Side-chain chemistry of a minibinder against a HicB family antitoxin

A surface that mixes strands with helices asks two things of a binder: polar groups need partners to replace the water they lose, and nonpolar side chains need a close-fitting cover. The site considered here, on a type II toxin-antitoxin system HicB family antitoxin from the Parcubacteria group, sets serines, threonines and charged residues beside aliphatic and aromatic ones.

The target sequence, possibly one domain of the protein, is: MTKLKFTTKLPVSIFKEGEYFIAHTPALDISTSGDTYDEVRKRFREVVEIFFEETVRKGTLEEVLREFGWTRVRKQWMPPVVISHEPQEVRIAIPA

The starting design, an 82-residue minibinder, is: GEEERQAFLRELKELIPEIRPVDKRIASIATIAHRQLGRGNDALAAYAAQGAINLIDKAGAKTKEMRELRAFLNRLVAWINS

Modelled complex:
């Protein structure tokens, strides 16, 4: 059985929550936190690695990735394509 | 098994709102653990749980809410690693 080894680029949002940082990717619905920008980026790579290692070990990789909208092209997994990142104006009625 | 997972999920869901007014960062990390446990990502749930435990220990486990959450998270990590 051949071990899978690949590199992928994930959409990630990094934002500040109080005095610490949160990194999140919708491609896998994974988040982590860190005390600094550099730490949260490092921890983000760690949690993505854990995700792939665990899903490969469990034999669930294809099922989980397809659930998140990943596709397989030429035997490589491609994350969902990000079309845009933009603010949206939403009008919200407050019940009376 | 699955029954134990649901029990852990229910208990964690009850503990998070109790810890949030005490420490929002610990609550945020516990929320991450809850979401990953619910998705079956047990290794990621344990990673987040250990992070929350470390923060509670750094704070000295000063409140009842911190001590209760810490005890729960240790049980969760033990269950995941069993």
């Amino acid at each position: 059985m051949t071990k899978l080894k690949f590199t992928t680029k994930l959409p990630v949002s990094i934002f500040k929550e109080g005095e610490y940082f949160i990194a999140h990717t919708p491609a896998l619905d994974i988040s982590t936190s860190g005390d600094t920008y550099d730490e949260v980026r490092k921890r983000f790579r760690e949690v993505v690695e854990i995700f792939f290692e665990e899903t490969v070990r469990k034999g669930t990789l294809e099922e989980v990735l397809r659930e998140f909208g990943w596709t397989r092209v030429r035997k490589q997994w491609m994350p969902p394509v990000v079309i845009s990142h933009e603010p949206q104006e939403v009008r919200i009625a407050i019940p009376a | 098994g699955e029954e134990e997972r649901q029990a852990f999920l229910r208990e964690l869901k009850e503990l998070i709102p109790e810890i949030r007014p005490v420490d929002k960062r610990i609550a945020s990390i516990a929320t991450i653990a809850h979401r990953q446990l619910g998705r079956g990502n047990d290794a990621l749930a344990a990673y987040a749980a250990q992070g929350a435990i470390n923060l509670i220990d750094k704070a000295g486990a000063k409140t009842k809410e911190m001590r209760e959450l810490r005890a729960f998270l240790n049980r969760l990590v033990a269950w995941i690693n069993s």

All structures and shifts in binding described here come from computation, not experiment. At the start, the binder's second helix lies mainly along the target's strands, and its third faces a helical surface. Residues belong to the binder unless assigned to the target.

Trial 1. With I29K and Q36M, both in the second helix, predicted affinity falls. I29 only grazes target S33, while Q36 hydrogen bonds to the backbone of target D29, a role methionine fills poorly. The variant cannot be placed reliably, and neither change can be singled out.

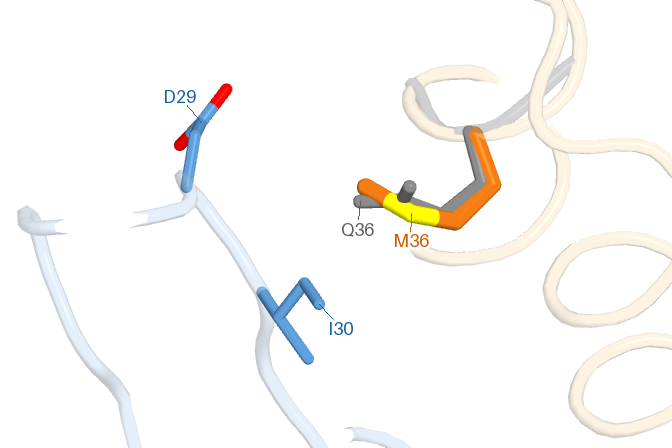
Q36M, overlaid on the earlier pose, with the old side chain in gray, the new in orange and target D29 and I30 in blue. In every panel, a dashed line is a polar contact in that particular model; only those that persist from model to model count as bonds in the text.

Trial 2. R25Q and R35K, in the second helix, leave predicted affinity about level. Q25 still rests against target Y20, trading a salt bridge with target D35 for hydrogen bonds to target S33 and D35. K35 preserves the salt bridge to target D29. Binder K58 now pairs with target D35, while S28 loses its bond to target E17. These exchanges appear to balance, and the starting design is retained.

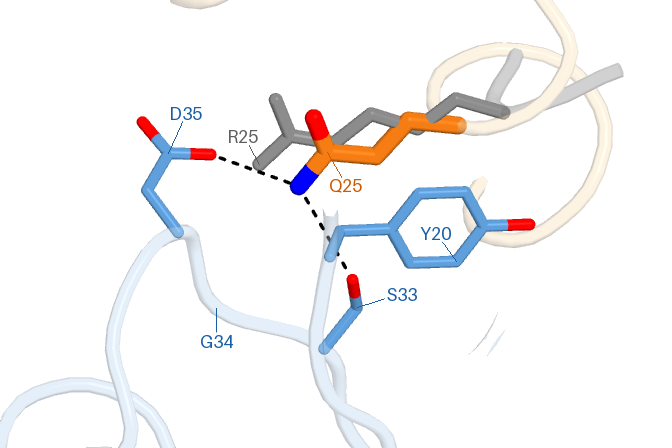
R25Q beside target Y20, S33 and D35.

Trial 3. The pair R39Q and Y47K comes out behind in the prediction. R39, in the second helix, pairs with target D29 and lies against target F68. Y47, in the third, hydrogen bonds to target E46 and covers target V47 and I50. Losing either the charge or the ring could matter, but no dependable pose emerges to show which.

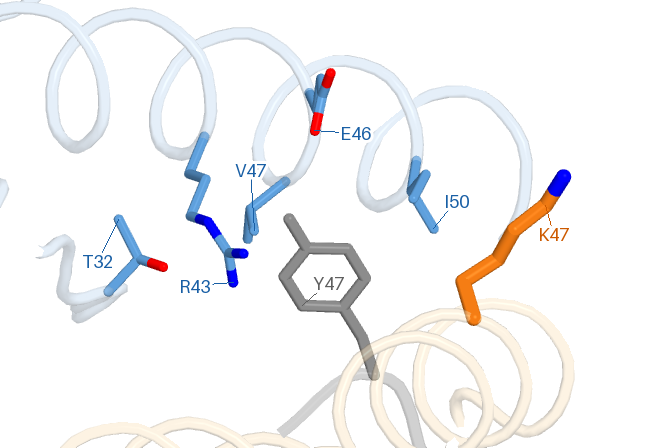
Y47K near target E46, V47 and I50.

Trial 4. I32E alone makes the modelled interface deteriorate. The isoleucine, in the second helix, sits against target S31 and T32. The glutamate variant has no trustworthy placement, so its contacts cannot explain the loss in this background.

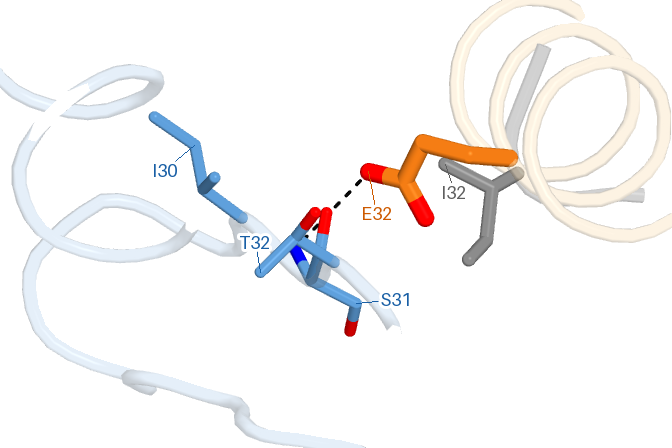
I32E beside target I30, S31 and T32.

Trial 5. D42H and L44H, in the third helix, lower predicted affinity. D42 has no lasting contact, whereas L44 nestles among target I30, V47, I50 and F51. A polar imidazole probably suits that hydrophobic patch less well, although the variant's pose is uncertain and the changes are not separated.

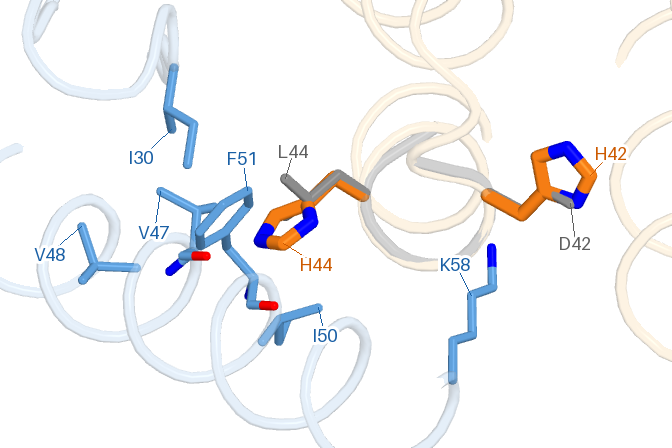
L44H and D42H, overlaid on the earlier pose, with target I30, V47, I50, F51 and K58.

Trial 6. Combining R35N with Y47W puts the design behind in the prediction. Asparagine cannot keep the salt bridge to target D29, and the bulkier tryptophan lacks the hydroxyl that tyrosine offers target E46. Without a reliable pose, either explanation remains possible.

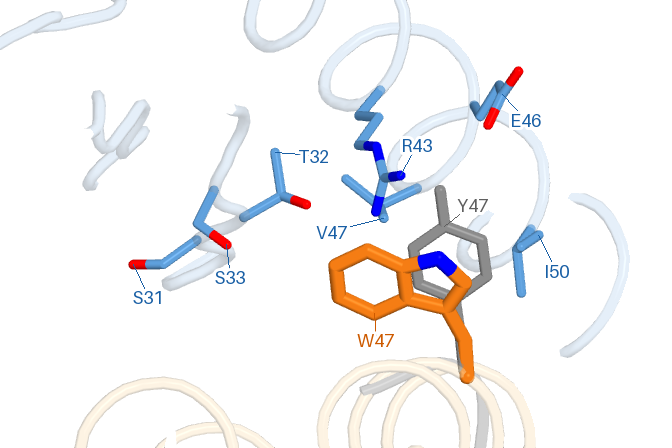
Y47W, overlaid on the earlier pose, near target E46, V47 and I50.

Trial 7. Predicted affinity falls with Y47I alone. The new contacts are unresolved, but the result suggests that hydrophobicity near target V47 and I50 does not replace tyrosine's shape and its hydrogen bond to target E46.

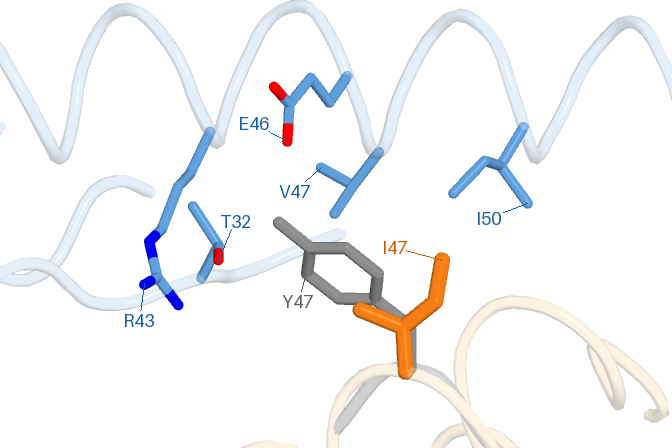
Y47I, overlaid on the earlier pose, near target E46, V47 and I50.

Trial 8. Under A43E and L44A, the modelled interface deteriorates. A43 lies against target E54, which could repel a glutamate, and shortening L44 would leave the patch around target I30 and F51 less covered. Both readings are tentative, since the variant has no settled position.

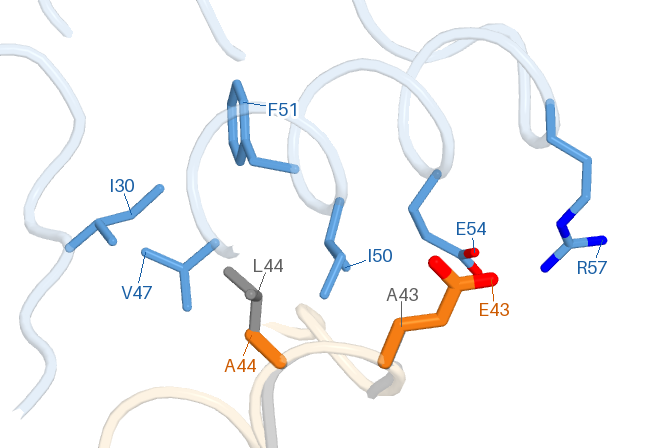
L44A and A43E, overlaid on the earlier pose, with target I30, F51 and E54.

Trial 9. K24F with Y47K comes out behind in the prediction. K24, in the second helix, only brushes target Y20, so losing the more extensive contacts of Y47 is the likelier cause, though no credible pose confirms it. The starting sequence remains the best design so far.

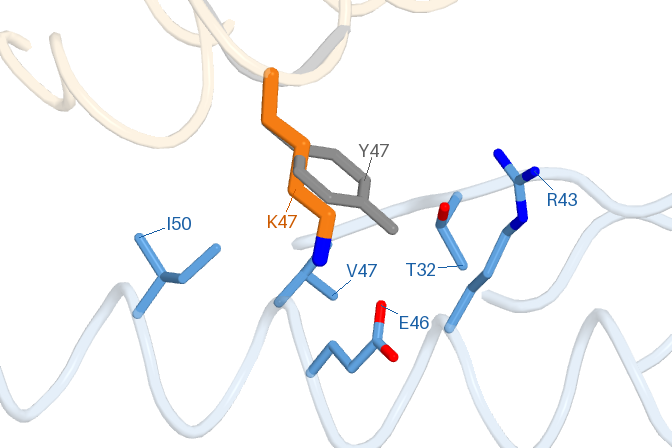
Y47K, overlaid on the earlier pose, near target E46, V47 and I50.

Trial 10. With S28F and N41F, predicted affinity rises sharply. In the second helix, F28 gives up serine's hydrogen bond to target E17 and lies against target I22. In the following loop, where N41 hardly reaches target F51, F41 meets both target F51 and V64. Elsewhere, R39 gains hydrogen bonds to the backbone of target L28 and D29, Q36 loses its own, and the D42 backbone bonds to target E54. Burial of nonpolar surface plausibly drives the gain, though neither ring is tested alone. Both changes are carried forward.

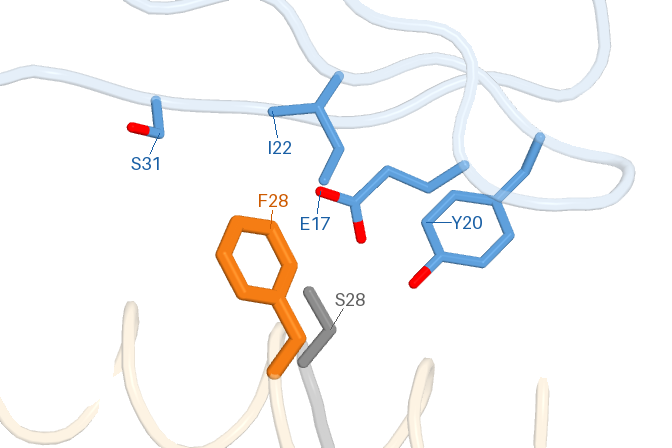
S28F among target E17, Y20, I22 and S31.

Trial 11. R25K and K58L come out far behind the best design so far in the prediction. K25 keeps arginine's contacts with target Y20 and D35, but L58, in the third helix, loses lysine's salt bridge to target D35 and finds no steady partner. That loss is the more visible explanation, although R25K may contribute.

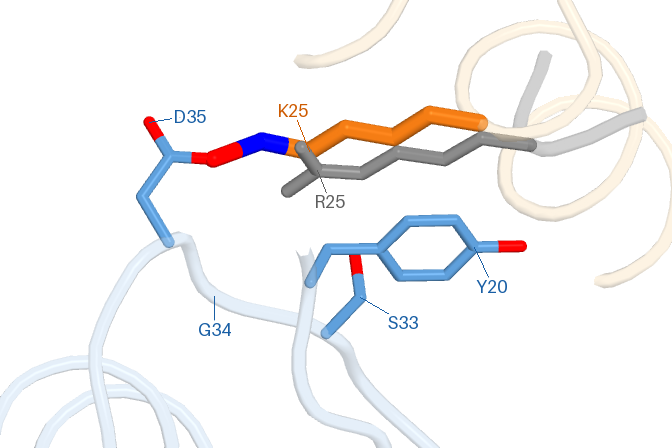
R25K beside target Y20, S33 and D35.

Trial 12. The modelled interface deteriorates with R25F and F41I. F25 spreads over target Y20, I22 and S33 but forfeits the salt bridge to target D35. I41 keeps target F51 while exchanging target V64 for target E54 and T55. The new packing apparently fails to repay what is lost.

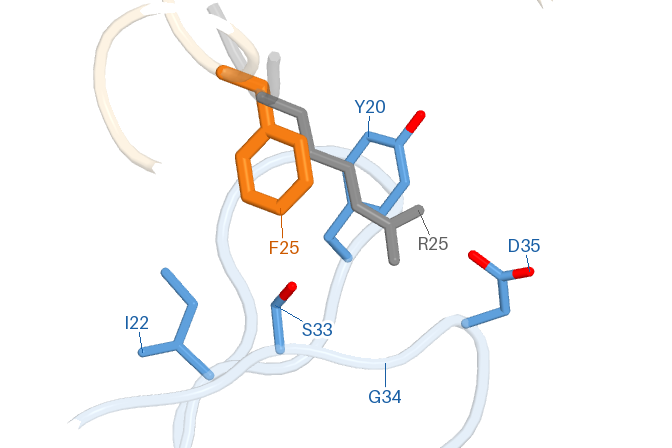
R25F among target Y20, I22, S33 and D35.

Trial 13. R35Y and R39N send predicted affinity steeply down. R35 forms a salt bridge with target D29, while R39 reaches target F68 and the backbone of target L28 and D29. Both charges disappear, and asparagine may be too short for those contacts, but the variant cannot be positioned with confidence.

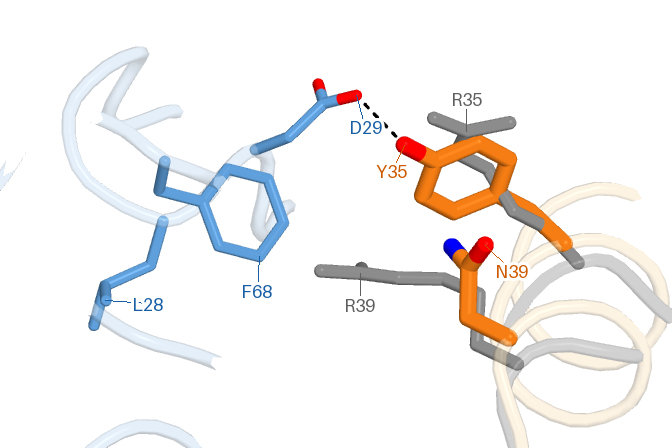
R39N and R35Y with target L28, D29 and F68.

Trial 14. With R25W, the modelled interface deteriorates greatly. Arginine leans on target Y20 and pairs with target D35. An indole has no charge to offer and may be too bulky here, though no reliable structure shows a clash.

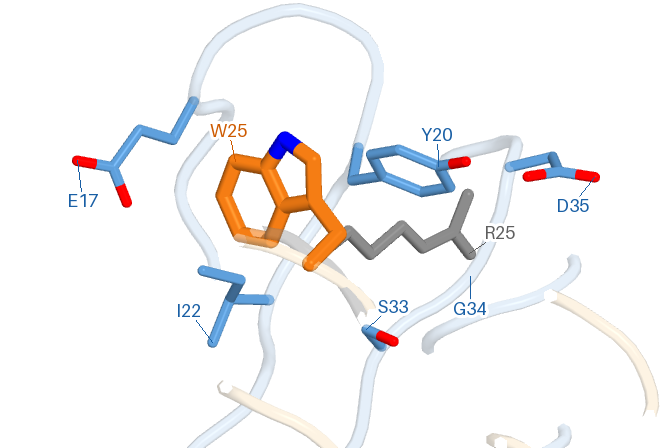
R25W near target Y20, I22 and D35.

Trial 15. R35N alone leaves predicted affinity essentially unchanged. The salt bridge to target D29 disappears and asparagine makes no stable contact, so that bridge seems dispensable here. This points toward R39N or the added tyrosine as the cause in trial 13. The change is not kept.

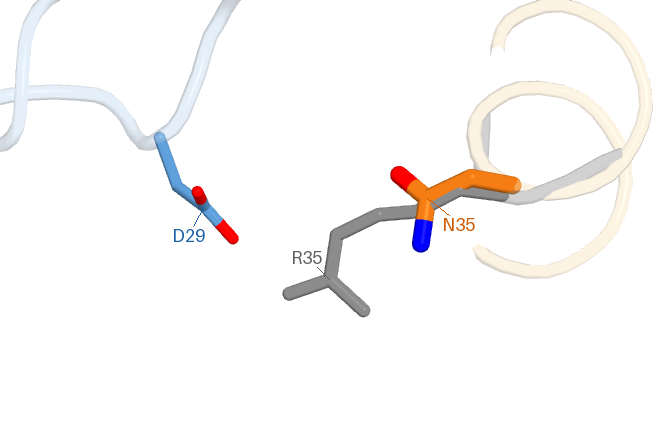
R35N beside target D29.

Trial 16. I32E, now made alongside F28 and F41, comes out far ahead in the prediction. Glutamate keeps isoleucine's contact with target S31 and adds a hydrogen bond to its backbone. F28 also reaches target S31, and R35 bonds to the backbone of target D29, although R25 now lies near the like charge of target R43. The contrast with trial 4 suggests that the phenylalanines hold the binder where the carboxylate can satisfy a strand amide. E32 is carried forward.

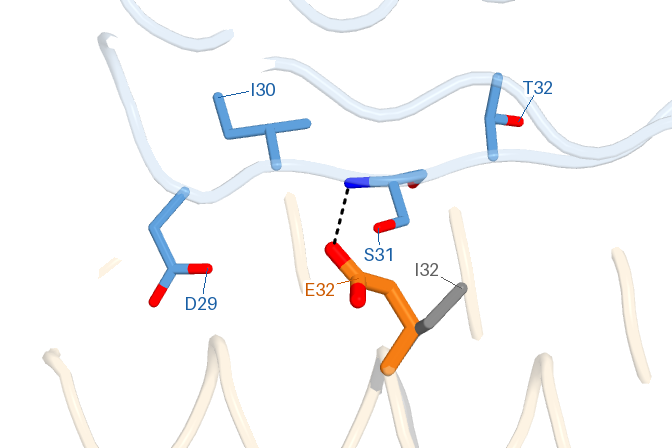
I32E beside target D29, I30, S31 and T32.

Trial 17. The modelled interface improves with R25Q and I29E. Where isoleucine only skims target S33, E29 hydrogen bonds to its backbone and side chain and forms a salt bridge with target R43. Q25 stays against target Y20 and bonds to target S33 and D35, without placing a positive charge near target R43. Y47 also gains a bond to that arginine. Better charge matching probably underlies the joint gain, and both changes are kept.

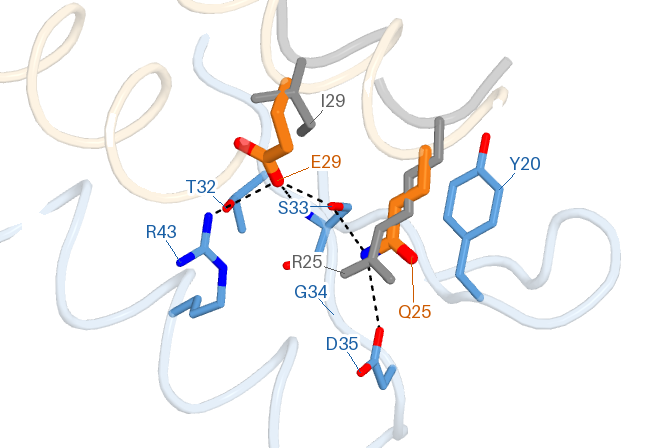
R25Q and I29E with target Y20, S33, D35 and R43.

Trial 18. Y47L lowers predicted affinity. Leucine still touches target E46, V47 and I50, but loses the hydrogen bonds to target R43 and E46. As with isoleucine earlier, an aliphatic side chain seems to do only part of tyrosine's work.

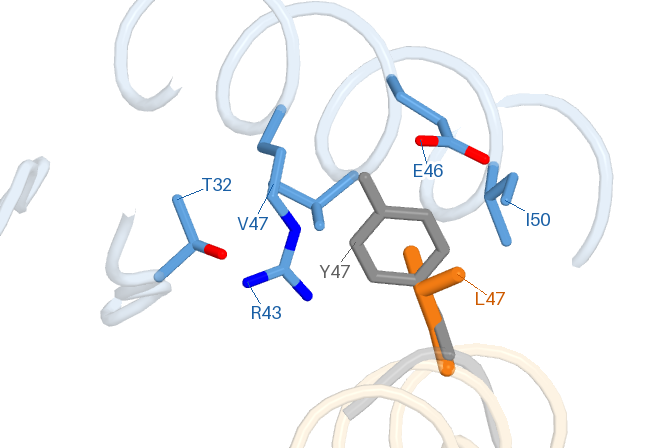
Y47L near target R43, E46, V47 and I50.

Trial 19. E29Y and E32R fall far behind in the prediction. Y29 preserves the bonds to target S33, but a hydrogen bond and packing replace the salt bridge to target R43. R32 bonds to the target backbone at D29 instead of S31, while R35 loses its backbone bond and Q25 its bond to target D35. Removing both carboxylates probably disrupts the polar network along the strand.

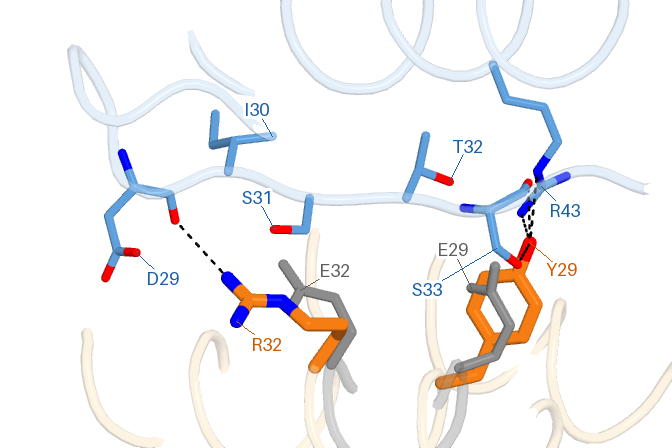
E29Y and E32R with target D29, S31, S33 and R43.

The best design overall comes from trial 17 and carries R25Q, S28F, I29E, I32E and N41F. It is far ahead of the start in the prediction, with a confidently modelled interface.

Its sequence is: GEEERQAFLRELKELIPEIRPVDKQIAFEATEAHRQLGRGFDALAAYAAQGAINLIDKAGAKTKEMRELRAFLNRLVAWINS

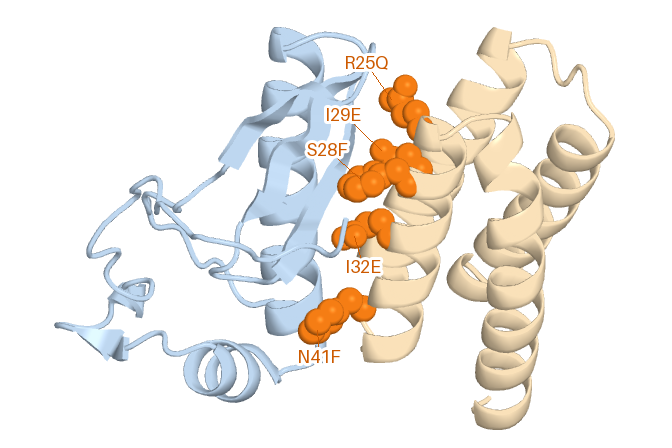
The final complex, with the target in pale blue, the binder in pale orange and side chains that differ from the start as orange spheres.

Against this target, the predictions favor hydrophobic anchors combined with hydrogen bonds to the strand backbone. The anchors are F28 against target I22, F41 against target F51 and V64, and L44 among target I30, V47, I50 and F51. Position 47 prefers tyrosine, which supplies both a ring and a hydroxyl. With these in place, the predictions favor glutamate at 32 for the backbone of target S31, and glutamate at 29 together with glutamine at 25 for target S33, D35 and R43. Binder R39 and K58 appear worth keeping, though each is changed only in combination, while the salt bridge from position 35 seems less important. Disfavored choices include aromatic bulk at 25, aliphatic replacements at 47 and, on the evidence of paired changes, a small or polar residue at 44 or the joint loss of the glutamates at 29 and 32.